The target is a PilZ domain-containing protein from Rhizobiaceae.

Target sequence: MQNGKSRHYLAQFYGANDNPQIRLRKANLVARAVYPTAGVKSFASIQVRIVGLHENGATIQSSAIDFLPDHFYLCLGENEIFFTCAKINVLKAEMVVSFSRPEDTFFIETLAKIGLPLATLKRMRGLCPPVIQARMTQNHRRG

Starting binder: DEETERIIEYVLELAKESPGRAIKLLAVYFDQALREAGGNRRLRRRIIRLKRAGFRQYFRYIRRR

Co-folded model of the target and the binder:
């Protein structure tokens, strides 16, 4: 009954060896999922949040997750970093994807540690005066 | 600051092997900070200044290699 169902998705993130542990790192990155539209003459994108990272794939979230095709690019920054992705599983607003090729472990771990950059920047002495700290605590500034 | 120092350490270690990937990761770091700052113009200007300073330091590091 479990053949080809959702439980096999986690095995892809263990690696093929005898280690059953999930090495998915928790992440919080804003990215774009970019894909060709019908006819391949143009591209569309949706914003997604990367919530898990592995050398072989990722987990992403979006309220528009159902618009994504089976294959798309996952882009960070101003197209500085790309992953070629294949859809594995969708549950509610979250998708598990695989990368077309494995990524370097150190690179993935560094990406996963990019979290709360404002908190990090505030702790850099002489670069985060009290005025900046006060503005970061304001909860009524909307972008 | 431990996270900041570790992130900088990781970027500099990556730069030893792959300077191109290190600079892209640094760019993504500041892009995430700008997205977190949202519409706060004073904070965005500060982040941009830090980005410029960080990229200048990174290019100085590469040039001395």
């Amino acid at each position: 009954m479990q053949n080809g169902k959702s439980r096999h998705y986690l095995a892809q993130f263990y690696g093929a060896n005898d280690n059953p542990q999930i090495r998915l790192r928790k992440a919080n990155l804003v990215a774009r999922a970019v894909y060709p539209t019908a006819g391949v003459k143009s591209f569309a994108s949706i914003q997604v949040r990367i919530v898990g990272l592995h050398e072989n794939g990722a987990t992403i979230q979006s309220s528009a997750i159902d618009f994504l095709p089976d294959h798309f690019y996952l882009c960070l920054g101003e197209n500085e970093i790309f992953f070629t992705c294949a859809k594995i599983n969708v549950l509610k607003a979250e998708m598990v994807v695989s990368f077309s090729r494995p990524e370097d472990t150190f690179f993935i771990e560094t990406l996963a540690k990019i979290g709360l950059p404002l908190a990090t920047l505030k702790r850099m002495r002489g670069l985060c005066p009290p005025v900046i700290q006060a503005r970061m605590t304001q909860n009524h500034r909307r972008g | 600051d431990e996270e900041t120092e570790r992130i900088i350490e990781y970027v500099l270690e990556l730069a030893k092997e792959s300077p191109g990937r290190a600079i892209k990761l640094l760019a993504v770091y500041f892009d995430q900070a700008l997205r977190e700052a949202g519409g706060n113009r004073r904070l965005r200007r500060r982040i941009i200044r830090l980005k410029r300073a960080g990229f200048r330091q990174y290019f100085r590091y590469i040039r001395r290699r």

All structures and effects on binding described here are computed, not measured.

## Trial 1: Ala33 and Leu50

A33V/L50F enlarges two binder residues: Ala33, which rests against the target's Pro117, and Leu50, which grazes its Leu121. In this binder, the pair reduces predicted binding, and the starting design remains the baseline. The variant cannot be placed reliably on the target. Crowding is possible, but neither swap can be singled out.

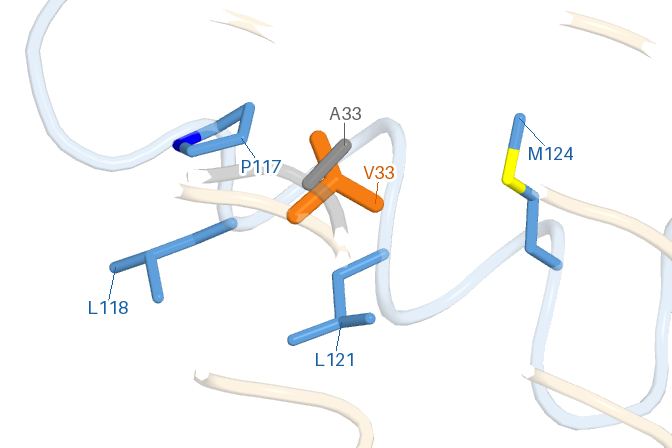
A33V near the target's Pro117, Leu118 and Leu121, with the old side chain gray, the new one orange and target residues blue. In every panel, a dashed line is a polar contact in that particular model; the discussion ignores those that don't recur across predictions.

## Trial 2: Leu25 and Ala37

L25N/A37I alters the binder's second helix, where Leu25 lies against the target's Phe107, Thr110 and Ile114, and Ala37 skims its Leu118. The pair greatly weakens predicted binding and is dropped. No dependable pose emerges. Asn25 is the likelier cause, since burying an amide against a largely nonpolar surface costs hydrogen bonds to water.

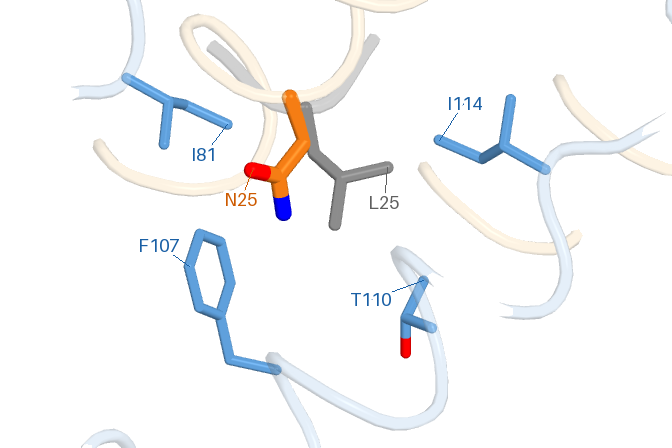
L25N, overlaid on the baseline pose, with the target's Phe107, Thr110 and Ile114.

## Trial 3: Asp1 and Asp31

D1W/D31L replaces two acids with hydrophobic residues. Asp1, at the binder's tip, brushes the target's Arg123; Asp31 meets its Gly77, close to the like charge of Glu78. The pair seems to hurt modelled binding and is not kept. The pose becomes uncertain, leaving no contacts to explain why.

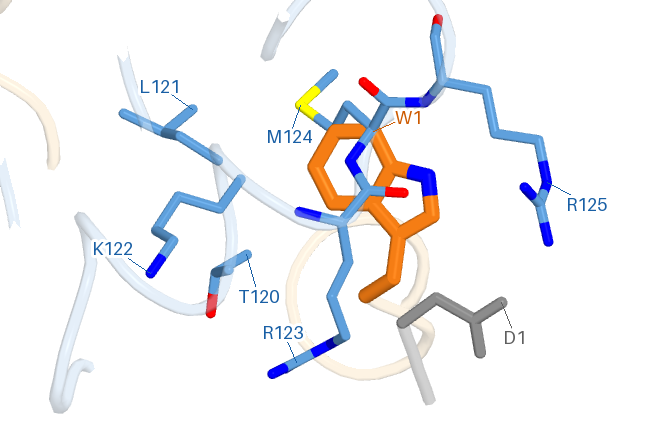
D1W, overlaid on the baseline pose, near the target's Lys122 and Arg123.

## Trial 4: Arg21 and Gly39

In R21H/G39S, the outgoing Arg21 forms a salt bridge with the target's Glu103 and leans on its Phe107, while the loop residue Gly39 has no lasting target contact. The prediction is a loss in affinity, so the baseline stands. No clear pose results. Histidine, shorter and mostly neutral, probably cannot maintain the bridge, though losing a flexible glycine may also matter.

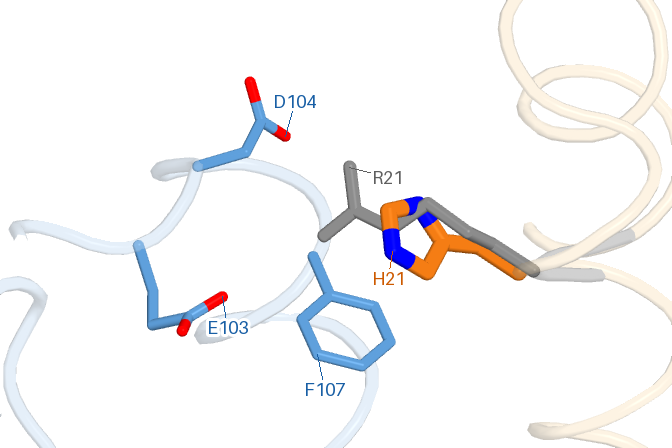
R21H, overlaid on the baseline pose, with the target's Glu103 and Phe107.

## Trial 5: Ala33

A33F alone puts an aromatic ring where alanine meets the target's Pro117. For this variant, predicted binding deteriorates, and the swap is discarded. The model finds no convincing placement. As in trial 1, added bulk may not fit while this position sits against Pro117.

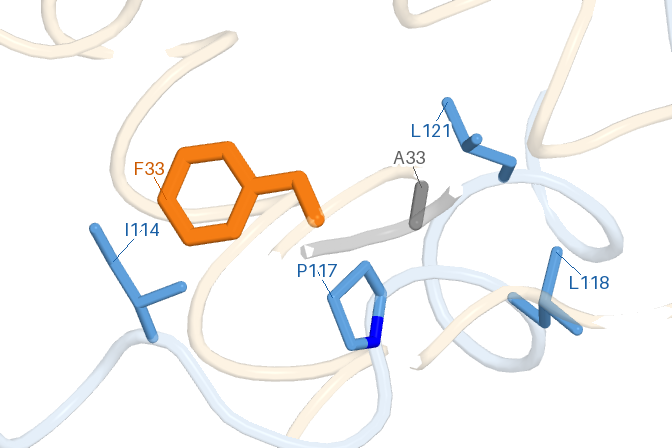
A33F, overlaid on the baseline pose, near the target's Ile114, Pro117 and Leu121.

## Trial 6: Lys24 and Leu25

K24Q/L25V changes neighbors on the second helix. Lys24 lies along the target's Glu80, and Leu25 covers its Phe107, Thr110 and Ile114. In this binder, the pair strongly boosts predicted binding and becomes the baseline.

Gln24 touches Ile81 as well as Glu80. Val25 keeps Phe107 and Thr110 but trades Ile114 for Leu111, and the binder's Ile8 reaches the target's Ile132. Valine, unlike asparagine, stays nonpolar while shortening the side chain, which may let the helix seat better. The swaps share the credit.

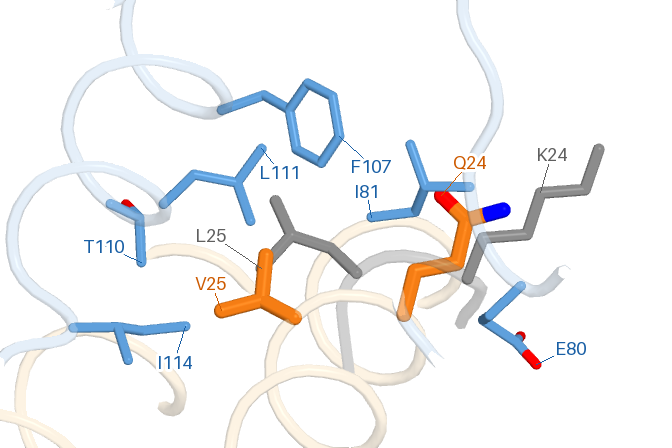
K24Q/L25V with the target's Glu80, Ile81, Phe107 and Leu111.

## Trial 7: Ile23 and Glu36

I23R/E36S replaces Ile23, which has no persistent target contact, and Glu36, which lies against the target's Leu116 and Leu118 and hydrogen-bonds to the Leu118 backbone. The pair improves predicted binding and is carried forward.

The binder shifts. Arg23 forms a salt bridge with the target's Glu80, Ser36 only skims Leu121, and Val25 gains Ile114. The binder's first helix gives up contacts with Thr120, Lys113 and Ile132. The new charge pairing may help, as may withdrawing an acid from among leucines.

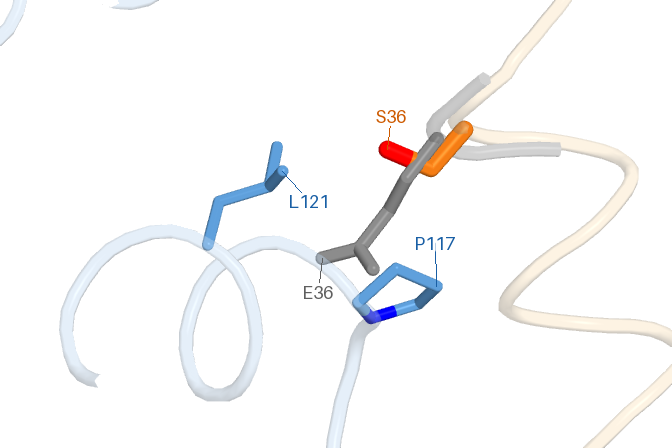
E36S near the target's Pro117 and Leu121, with the old binder overlaid on the new pose.

## Trial 8: Asp31 and Arg64

D31S/R64S introduces two serines. Asp31 sits against the target's Gly77 near its acidic Glu78, while Arg64, in the third helix, makes no regular target contact. The pair seems to help modelled binding and joins the baseline.

Ser31 only brushes that loop, Ser64 stays clear of the target, and the binder's Arg35 gains a hydrogen bond to Gln47. Relief of charge repulsion is plausible. Leucine also removed the charge in trial 3, but it is bulkier, nonpolar and came with a different partner swap.

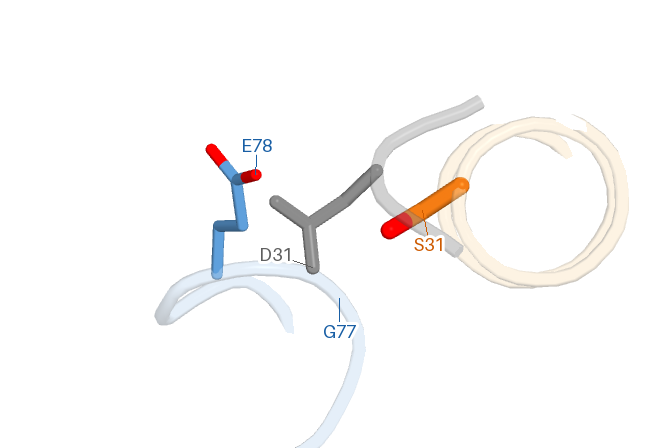
D31S beside the target's Gly77 and Glu78.

## Trial 9: Ile7 and Gln32

I7V/Q32R trims Ile7, which contacts the target's Ile114, and lengthens Gln32, which touches its Leu29 and Val30 and hydrogen-bonds to the Val30 backbone. The computed result is a loss in affinity, and neither swap is kept.

Val7 still meets Ile114. In a shifted pose, Arg32 leaves Val30, bonds to the Ile114 backbone and reaches Gly115, Leu116 and Leu121. The binder's Arg23 and Arg35 lose their links to Glu80 and Gln47. The new contacts apparently do not repay those lost.

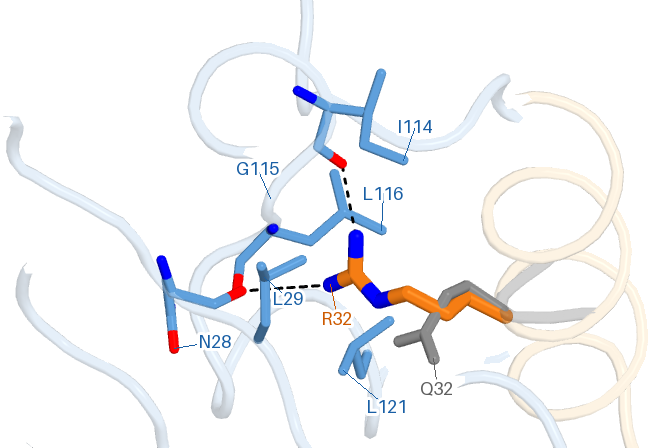
Q32R near the target's Leu29, Ile114 and Leu116, with the old binder overlaid on the new pose.

## Trial 10: Ile7

I7H alone changes the first-helix residue resting on the target's Ile114. For this variant, predicted binding deteriorates sharply, so the baseline holds. The pose shifts, with His7 still touching Ile114 and adding a hydrogen bond to the Lys113 backbone. A polar ring is probably a poor substitute for aliphatic packing here, even with that bond.

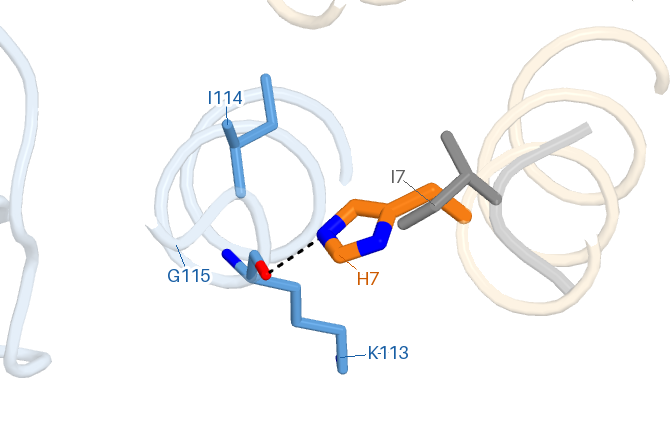
I7H with the target's Lys113, Ile114 and Gly115.

## Trial 11: Arg46

R46L replaces a third-helix arginine that has no sustained target contact. In this binder, the swap greatly reduces predicted binding and is dropped. Leu46 meets the target's Met124, while the binder's Arg23 loses its bridge to Glu80. These changes do not readily explain so large an effect.

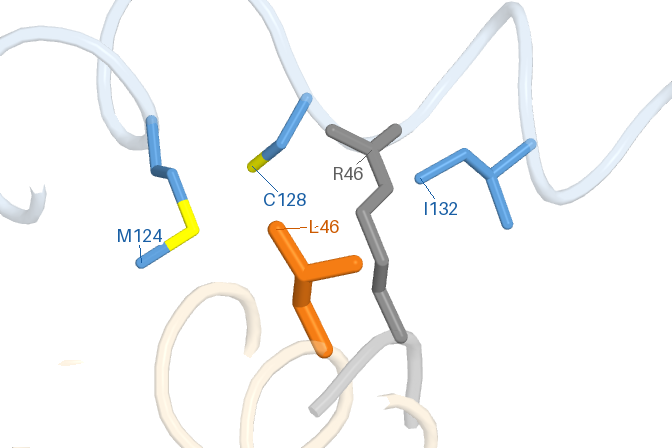
R46L near the target's Met124, Cys128 and Ile132.

## Trial 12: Glu17 and Gly39

E17Q/G39N neutralizes Glu17, which lies near the target's like-charged Asp104, and replaces Gly39 in a loop free of target contacts. The pair has essentially no effect on predicted binding, and the baseline is unchanged. The pose shifts and Gln17 meets the target's Phe106, while Asn39 finds no partner. The repulsion may have cost little.

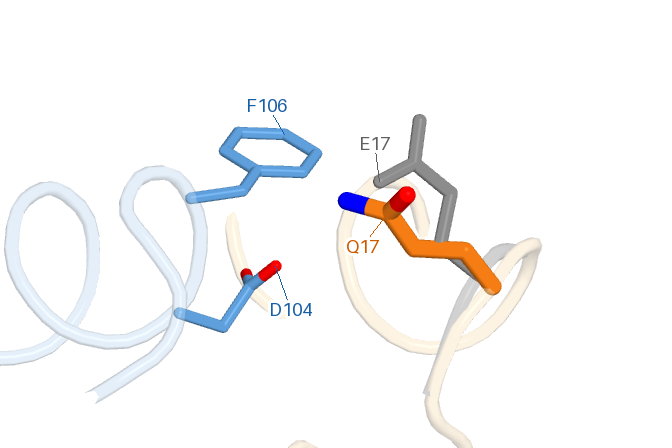
E17Q near the target's Asp104 and Phe106, with the old binder overlaid on the new pose.

## Trial 13: Ala33

A33R changes an alanine that, in the current pose, no longer has a stable target contact. The swap seems to help modelled binding and enters the baseline.

Arg33 makes no lasting contact either, but the binder shifts. Its Glu2 now touches the target's Leu118 and forms a salt bridge with Lys122, while Arg23 loses Glu80 and Gln32 loses Leu29. The benefit appears indirect. Unlike the valine and phenylalanine tried earlier, arginine arrives when this position is clear of Pro117, so it may have room.

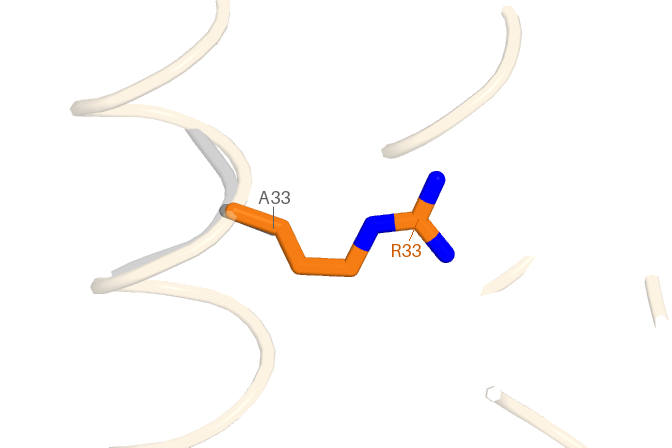
A33R, with the old binder overlaid on the new pose and no target residue close enough to draw.

## Trial 14: Glu2 and Glu13

E2N/E13M replaces Glu2, which touches the target's Leu118 and pairs with its Lys122, and Glu13, which lies against its Phe106. Predicted affinity shows no real difference, and the pair is not adopted. In a shifted pose, Asn2 lets go of the target, Met13 stays on Phe106, and Gln32 regains Leu29. The Lys122 bridge is apparently dispensable, or its loss is offset.

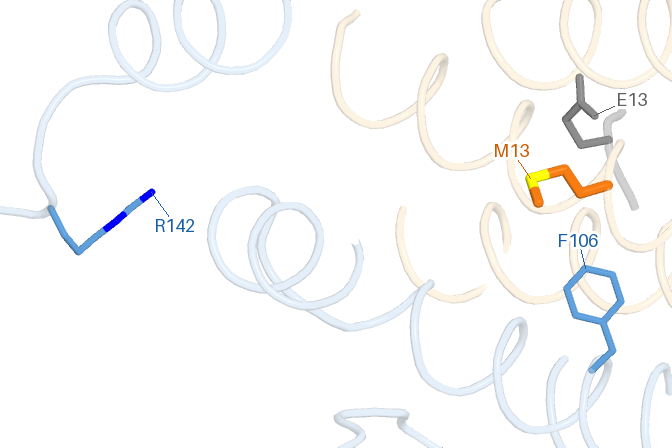
E13M with the target's Phe106 and Arg142.

## Trial 15: Glu17 and Ala27

E17V/A27I puts branched hydrophobic residues at Glu17, now grazing the target's Phe106, and Ala27, which rests on its Glu80. For this variant, predicted binding stays about the same, so the baseline remains. Val17 meets Phe106 more fully, and Ile27 keeps Glu80. Extra nonpolar surface seems to add little at these sites.

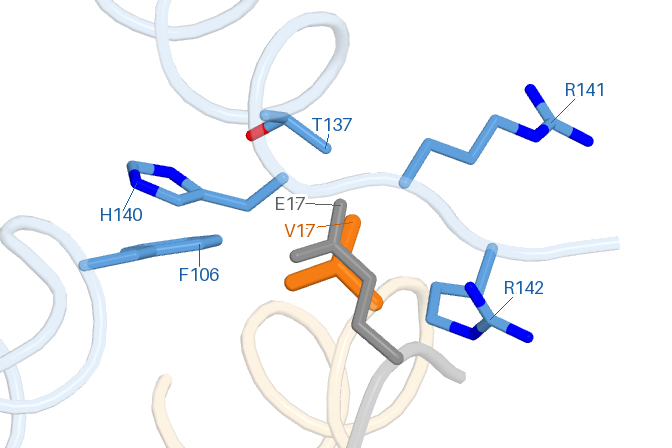
E17V near the target's Phe106, His140 and Arg142.

## Trial 16: Ala27 and Gln32

A27L/Q32S enlarges Ala27, beside the target's Glu80, and shortens Gln32, which touches its Val30 and hydrogen-bonds to that residue's backbone. In this binder, the pair sharply reduces predicted binding and is discarded.

The binder adopts a different pose, with Leu27 still on Glu80 and Ser32 only brushing Gly77. Isoleucine was tolerated at position 27, and both variants lacking Gln32 fare worse. This points to the lost Val30 hydrogen bond, though no trial isolates it.

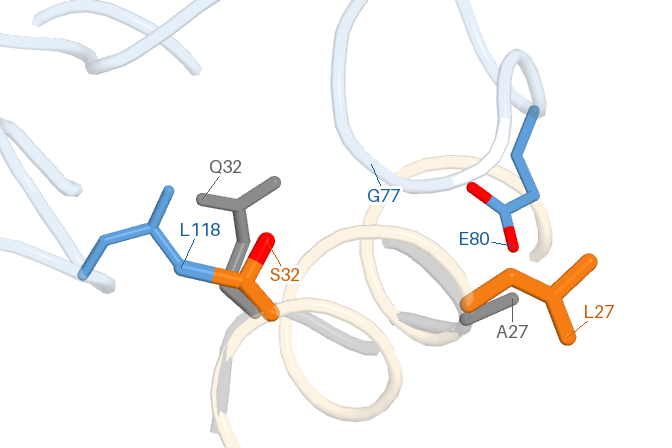
A27L/Q32S near the target's Gly77 and Glu80, with the old binder overlaid on the new pose.

## What the target wants

The best design comes from trial 13 and carries I23R/K24Q/L25V/D31S/A33R/E36S/R64S. It is predicted to bind far better than the starting design, with a confidently modelled interface.

Final binder: DEETERIIEYVLELAKESPGRARQVLAVYFSQRLRSAGGNRRLRRRIIRLKRAGFRQYFRYIRSR

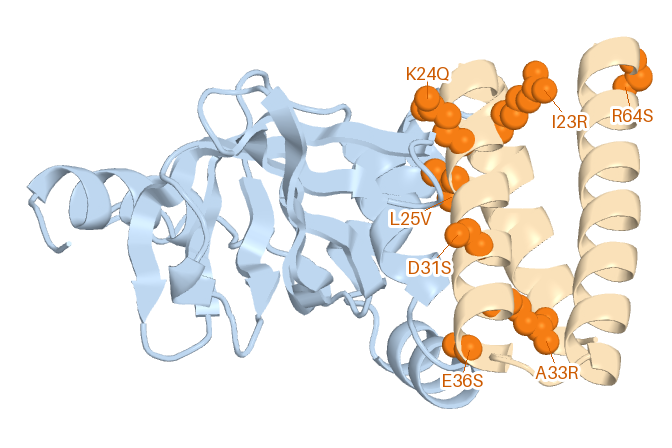
The final complex, with the target pale blue, the binder pale orange and side chains that differ from the start as orange spheres.

The predictions favor nonpolar cover for the target's helical face. The binder's Val25 meets Phe107, Leu111 and Ile114, while Leu14 covers Phe106, Phe107 and Thr110. Ile7, Val28 and Tyr29 also gather around Ile114, with Val28 extending to Leu76 and Ile81.

Around this core, the favored designs use polar side chains with enough reach. The binder's Arg21 pairs with Glu103, Gln24 and Gln32 hydrogen-bond to the backbones of Glu80 and Val30, and Arg35 bonds to Gln47. Small, neutral serines suit binder positions 31 and 36, and arginine helps at 33 once that position is clear of the target. Binder positions 2, 13 and 17 appear permissive.

The predictions argue against histidine at binder position 7, leucine at 46, and bulk at 33 while it faces Pro117. On the weaker evidence of paired swaps, they also disfavor a polar residue at 25, an acid beside the target's Glu78, and replacing the binder's Arg21 or Gln32.